Designing a minibinder against alpha-catulin

The starting design is a 67-residue minibinder with three helices, which lays its first and third against a largely hydrophobic, helical surface of alpha-catulin. All structures and binding effects here are computed, not measured, and may be mistaken.

Target sequence: MAGLAAISALVNASERSERSPLRSEQRAAVQRVGQAVSLAVERFVTVGETIGDDNPEIKVDMYEACKEARAAGSAIEKLCALQAEAKSTDRATLVRAARCLLSSVTKVLLLADTVVVKQLILSKDKAALPS

Starting binder: MDWRVMRKLLRILHKFKRKMRGVGKKERRRLGKELIKELQREFKPHNVDKETQAFVYMMAMLVILPN

The two are predicted to dock like this:
């Protein structure tokens, strides 16, 4: 709930051409939200990279998608930090970073889903083999 | 992060992205409010940690903004 209020403040600040005067508490909250986003991305892509390590056919694509997601999350965190310093936050750049993040996270999930389905099929085949 | 959580989030975000193409500012804001209400129903705080909550709402708010 507190995170939603900080995100709303960031969006309102970036919506107008002039900087919105955010209070010190709001600026700190925006920075913490940016850090939380970056942490969530890092934890997600670490799982993706582990899956890629175990599955050579997707490893290159998975690492590329994870790298893109990590960069986009870092860009969002950096933009939140600039807002916390009361510096100009370019809305178009923030939106582009979010779209890059959405696209790259979608790629990571799709690659991982393909592997999970394959592993389920192989697991059932192993259980059916008498040896 | 839970794969089911991420899959659900992406389906909701893509649904609203499609609805928002070509609409005016007022309709975009209305759809944005609908998106937030849907996310609040589907990602309740006791089901996901605070970092995942921040990710969900940051993506939602930034995806609904115009270029």
């Amino acid at each position: 709930m507190a995170g939603l209020a900080a995100i709303s403040a960031l969006v309102n600040a970036s919506e107008r051409s002039e900087r919105s005067p955010l209070r010190s508490e709001q600026r700190a909250a925006v920075q913490r939200v940016g850090q939380a986003v970056s942490l969530a991305v890092e934890r997600f892509v670490t799982v993706g990279e582990t899956i890629g390590d175990d599955n050579p056919e997707i490893k290159v694509d998975m690492y590329e998608a994870c790298k893109e997601a990590r960069a986009a999350g870092s860009a969002i965190e950096k933009l939140c930090a600039l807002q916390a310093e009361a510096k100009s936050t370019d809305r178009a750049t923030l939106v582009r970073a979010a779209r890059c993040l959405l696209s790259s996270v979608t790629k990571v999930l799709l690659l991982a889903d393909t592997v999970v389905v394959k592993q389920l099929i192989l697991s059932k085949d192993k259980a059916a083999l008498p040896s | 992060m839970d794969w089911r959580v991420m899959r659900k989030l992406l389906r909701i975000l893509h649904k609203f992205k499609r609805k928002m193409r070509g609409v005016g500012k007022k309709e975009r804001r209305r759809l944005g409010k609908e998106l937030i209400k849907e996310l609040q129903r589907e990602f309740k705080p006791h089901n996901v940690d605070k970092e995942t909550q921040a990710f969900v709402y940051m993506m939602a708010m930034l995806v609904i903004l115009p270029n």

On the binder's first helix, Trp3, Met6, Leu10 and His14 cover a patch that includes target Phe44, Leu102 and Leu109. On the third, Phe55, Met58, Met59 and Leu62 meet target residues such as Val37, Ala98 and Leu101. Salt bridges join binder Arg7 to target Asp113, and binder Asp49 and Glu51 to target Arg43. Each variant mutates the running best, initially this design.

1. Does L10V sacrifice binding strength? Result: No, predicted strength improves. In the first helix, leucine touches target Val105, Thr106 and Leu109; valine keeps the last two and trades Val105 for Leu102. Binder Trp3 also gains target Gly48, so the smaller hydrophobic side chain may let the helix settle more comfortably. L10V is carried forward.

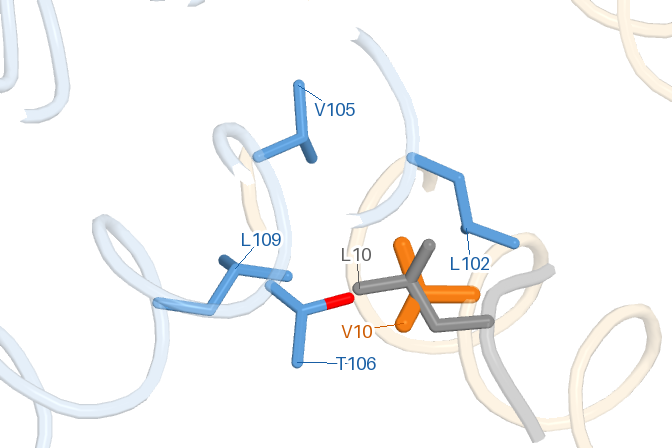
L10V beside target Leu102, Val105, Thr106 and Leu109, with the old side chain gray, the new one orange and target residues blue. Only one of the repeated predictions is pictured each time, with dashes for its possible hydrogen bonds; a bond that most other predictions lack is treated as absent in the text.

2. Is the V10E variant a stronger or weaker binder than the running best? Result: Weaker, by prediction. Glutamate hydrogen-bonds to target Thr106 and still touches Leu109, but loses valine's contact with Leu102. The bond probably cannot repay the cost of putting a charge among hydrophobic residues. Valine stays.

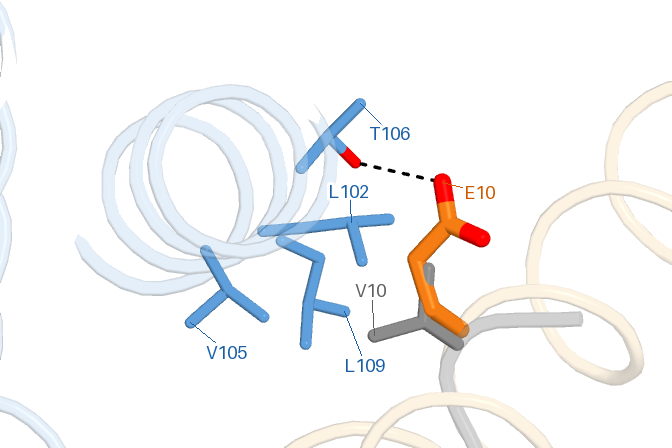
V10E with target Leu102, Val105, Thr106 and Leu109.

3. If L13F and H14L went into the binder, would the complex be more or less stable? Result: Far less stable, as modelled. Both original first-helix residues rest against target Leu102, and the histidine hydrogen-bonds to target Thr106. Afterward, phenylalanine only grazes Leu102 and the new leucine has no lasting partner. Losing this hold plausibly explains the drop, though the mutations' separate effects are unknown. Neither is kept.

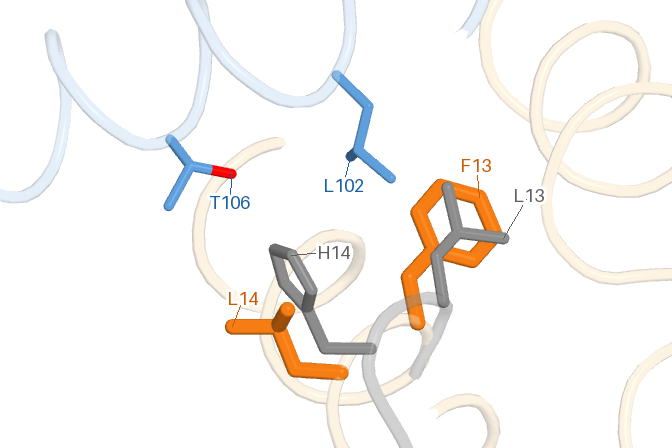
L13F and H14L with target Leu102 and Thr106.

4. Is E51F bad news for binding? Result: Yes, predicted binding suffers. From the third helix, glutamate touches target Ala36 and Leu39 and pairs with Arg43, whereas phenylalanine reaches only Ala36. Binder Asp49 loses its bridge to that arginine too, suggesting that the ring disrupts a favorable cluster of charges. Glutamate stays.

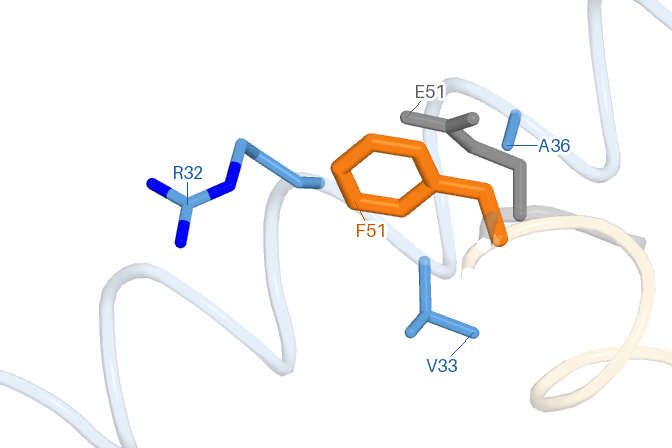
E51F with target Arg32, Val33 and Ala36, the old binder laid onto the new pose.

5. How do M1Y and E51M together affect affinity for the target? Result: Predicted affinity decreases sharply. Binder Met1 brushes target Ala40, Arg43 and Phe44, while tyrosine finds no consistent contact. Methionine at position 51 lies against target Ala36, Leu39 and Arg43 but cannot form the salt bridge, and binder Met6 loses target Val105. The missing charge may contribute, but neither mutation can be blamed alone. Both are dropped.

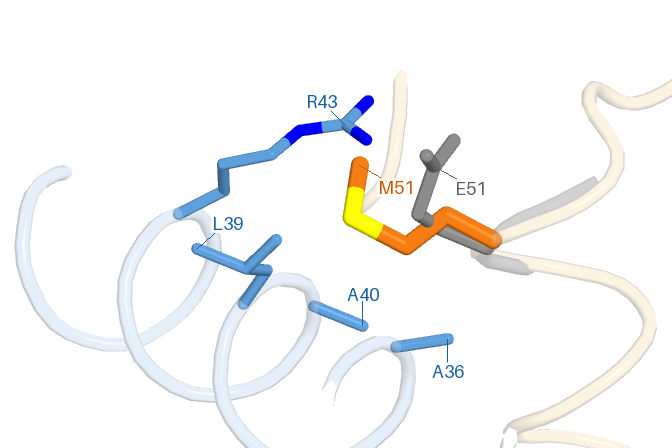
E51M with target Ala36, Leu39, Ala40 and Arg43.

6. True or false: the M58W variant binds less tightly than the running best? Result: True, it is predicted to bind less tightly. This third-helix methionine sits among target Ile7, Leu10, Val37 and Ile76. Tryptophan gives up target Leu10 and adds Val33, Leu94 and Ala98, while binder Phe55 loses target Val41. Despite its wider reach, the rigid ring may disturb neighboring packing. Methionine stays.

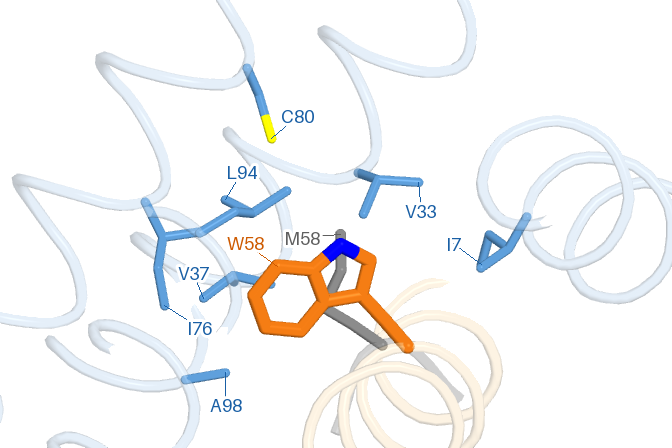
M58W with target Ile7, Val33, Val37, Ile76, Cys80, Leu94 and Ala98.

7. Does M59V sacrifice binding strength? Result: No, computed strength is preserved. Methionine in the third helix leans on target Leu101 and Leu102; valine just skims Ala98 and Leu101. New contacts may compensate, as binder Met58 reaches target Val33 and binder Val63 makes a backbone hydrogen bond to target Arg99. The running best is unchanged.

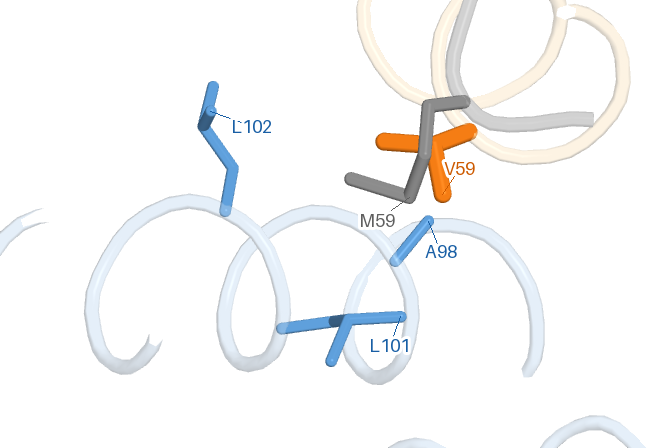
M59V with target Ala98, Leu101 and Leu102.

8. Is the W3Y variant a stronger or weaker binder than the running best? Result: Neither, it is predicted to be about on par. Early in the first helix, tryptophan spans target Phe44, Val47, Gly48, Ile51, Val108, Leu109 and Ala112. Tyrosine loses Ile51 but keeps most of this patch and hydrogen-bonds to the backbone of Phe44 and Gly48, apparently an even trade. Tryptophan stays.

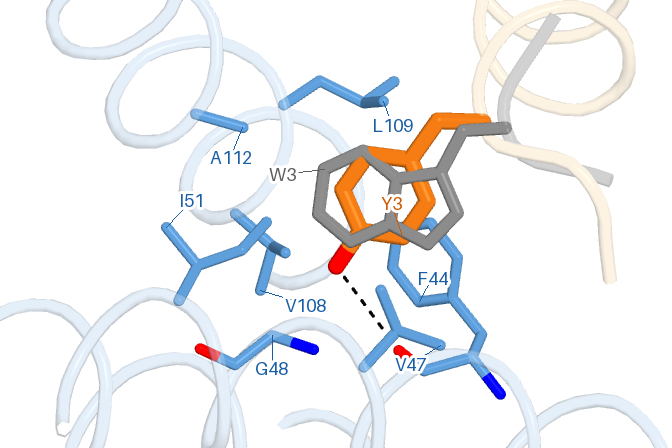
W3Y amid target residues including Phe44, Val47, Gly48 and Ile51.

9. If W3T went into the binder, would the complex be more or less stable? Result: About equally stable, as modelled. Of tryptophan's broad patch, threonine retains only target Leu109. The contacts do not explain why so much packing can go without cost. The mutation is not kept.

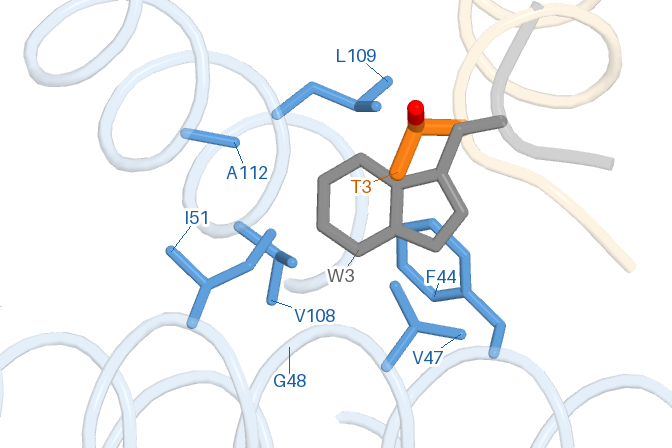
W3T amid target residues including Phe44, Val108, Leu109 and Ala112.

10. Is W3V bad news for binding? Result: No, the prediction is neutral. Valine makes only glancing contact with target Phe44, Val47 and Leu109, where tryptophan packs extensively. Together with the tyrosine and threonine variants, this suggests that position 3 contributes less than its footprint implies. The running best stands.

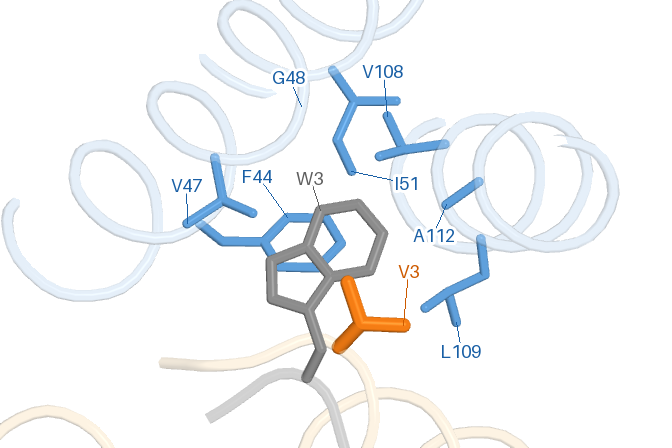
W3V amid target residues including Phe44, Val47 and Leu109.

11. What effect does M6I have on affinity? Result: Computed affinity decreases. Methionine extends from the first helix to target Phe44, Val105 and Leu109, and isoleucine misses Val105. A shorter, branched side chain probably fits this spot less well than a long, flexible one. Methionine stays.

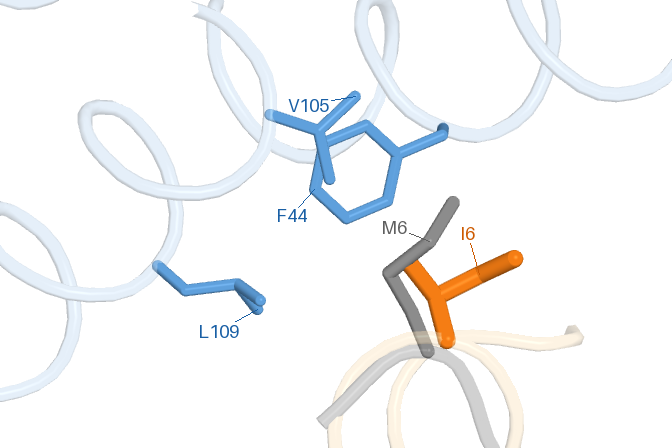
M6I with target Phe44, Val105 and Leu109.

12. True or false: the L62G variant binds less tightly than the running best? Result: False; it is predicted to bind more tightly. Leucine's packing from the third helix onto target Leu94 and Ala98 gives way to a backbone hydrogen bond with target Arg99. Binder His14, Ala54 and Phe55 gain packing against target Thr106, Ala36 and Val105, respectively, while binder Met6, Met58 and Met61 lose target Val105, Leu10 and Leu4. Removing the side chain seems to let the binder reseat. L62G is carried forward.

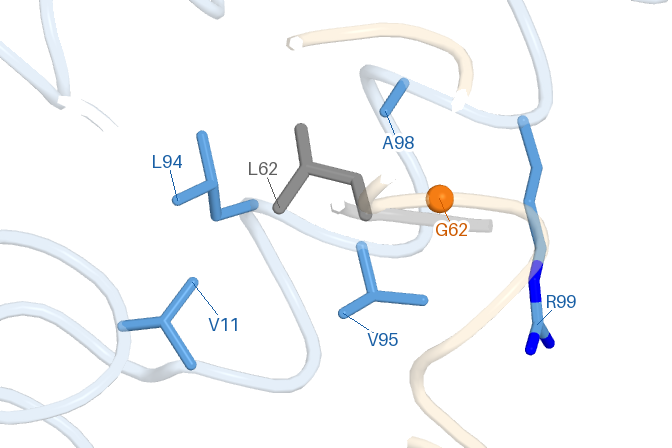
L62G with target Val11, Leu94, Val95, Ala98 and Arg99.

13. Does A54L sacrifice binding strength? Result: No, predicted strength is preserved. Alanine in the third helix touches target Ala36, and leucine adds Arg32 and Val33. Elsewhere, gains and losses appear to cancel: binder Phe55 picks up target Val37, for example, but binder Asp49 loses its salt bridge to target Arg43. Alanine stays.

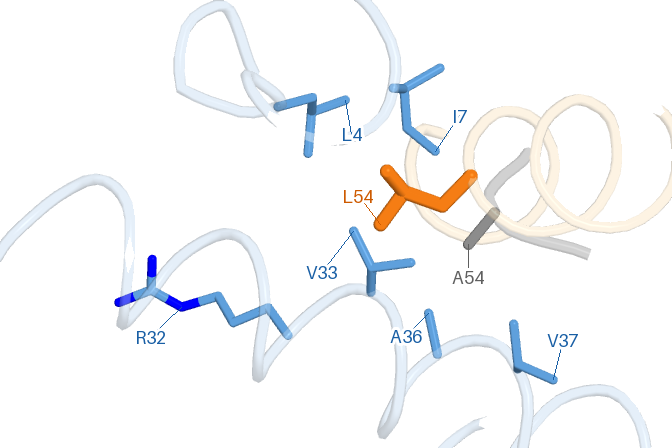
A54L amid target residues including Arg32, Val33, Ala36 and Val37.

14. Is the R7H variant a stronger or weaker binder than the running best? Result: Neither, their computed binding is about level. Arginine's salt bridge from the first helix to target Asp113 becomes a hydrogen bond, and histidine also rests on target Leu109. Those contacts may together replace the charge pair. Arginine stays.

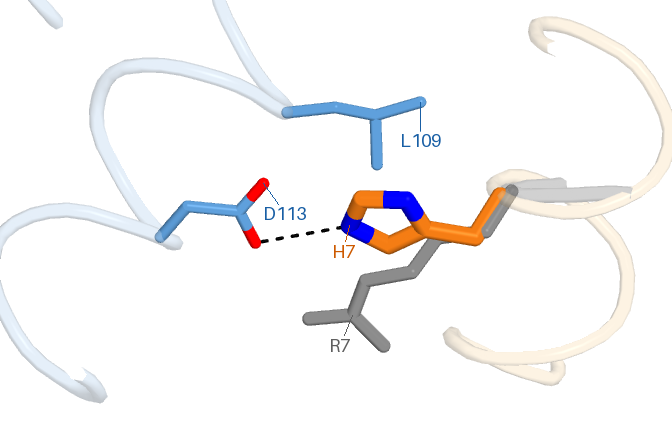
R7H with target Leu109 and Asp113.

15. If R7K went into the binder, would the complex be more or less stable? Result: It is expected to be about equally stable. Lysine preserves the salt bridge to target Asp113 and adds contact with target Leu109. All three residues seen here can donate a hydrogen bond to the aspartate, which may be all this position needs. The running best stands.

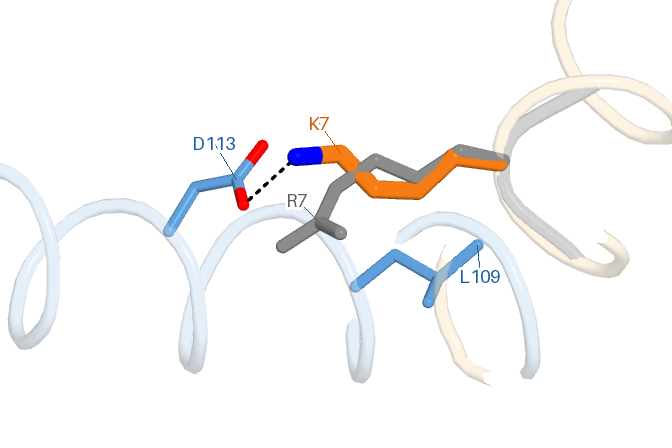
R7K with target Leu109 and Asp113.

16. Are Y57L and L65V together bad news for binding? Result: No, good news: predicted binding rises. Leucine in the third helix keeps tyrosine's contact with target Leu4. In the closing loop, valine keeps leucine's contacts with target Val11, Arg91 and Val95 and its backbone hydrogen bond to Arg99. Binder Phe55 gains target Phe44, while binder Val10 and Ala54 lose target Thr106 and Ala36. Smaller side chains may sit more snugly, but the contacts give no clear cause and neither mutation is tested alone. Both are carried forward.

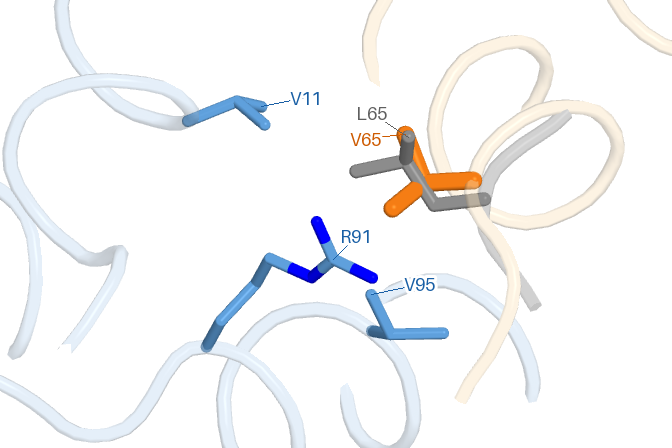
L65V with target Val11, Arg91 and Val95.

17. How do W3V and E51T together affect affinity? Result: There is no discernible effect on predicted affinity. Valine again gives up tryptophan's broad patch, only brushing target Val47 and Leu109. Threonine keeps glutamate's contacts with target Ala36 and Leu39 and adds Ala40 and Arg43. Among other shifts, binder Arg29 gains a salt bridge to target Glu15. Binder Glu51 has no salt bridge in this running best, which may make it easier to replace than before. Neither mutation is kept.

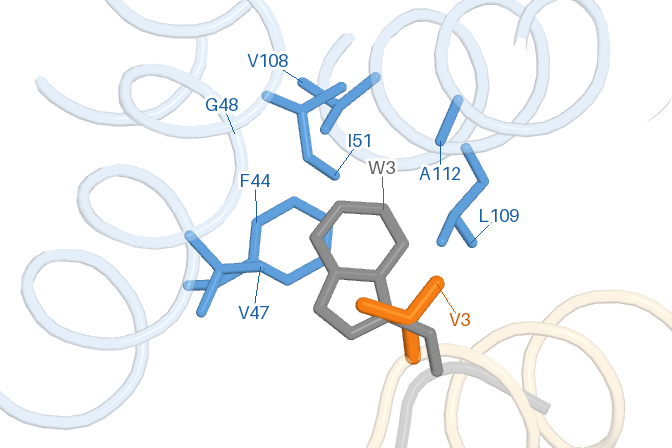
W3V amid target residues including Phe44, Val47 and Leu109.

The overall best design carries L10V, Y57L, L62G and L65V. It is predicted to bind far better than the start, and its interface is modelled with confidence.

Final binder: MDWRVMRKLVRILHKFKRKMRGVGKKERRRLGKELIKELQREFKPHNVDKETQAFVLMMAMGVIVPN

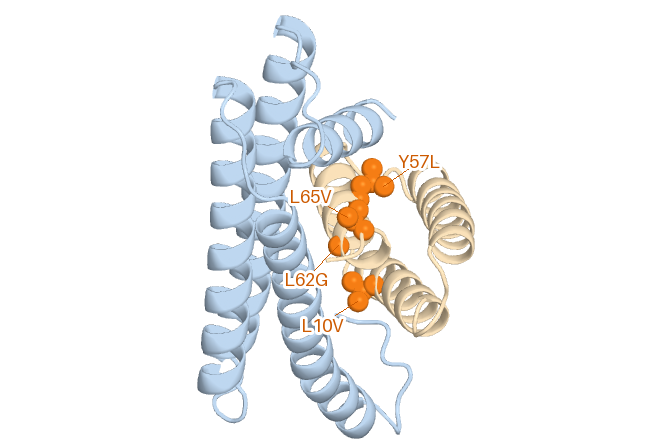
The whole final complex, with the target pale blue, the binder pale orange and side chains that differ from the start as orange spheres.

What does this target want from a binder? The predictions favor hydrophobic side chains of fitting size along the first and third helices: flexible methionines at binder positions 6 and 58, a compact valine at 10, and Leu57 with Val65 as a pair. Glycine is favored over leucine at 62, where the backbone bonds to target Arg99. Binder Leu13 and His14 are best kept together against target Leu102 and Thr106. Binder Phe55 packs broadly, though no variant tests it.

At the polar contacts, the predictions support a partner for target Asp113 at binder position 7 and acidic or polar residues near target Arg43. Binder positions 3, 54 and 59 tolerate the replacements tried. The predictions disfavor a negative charge at 10, isoleucine at 6, a bulky ring at 58 and large hydrophobic side chains at 51.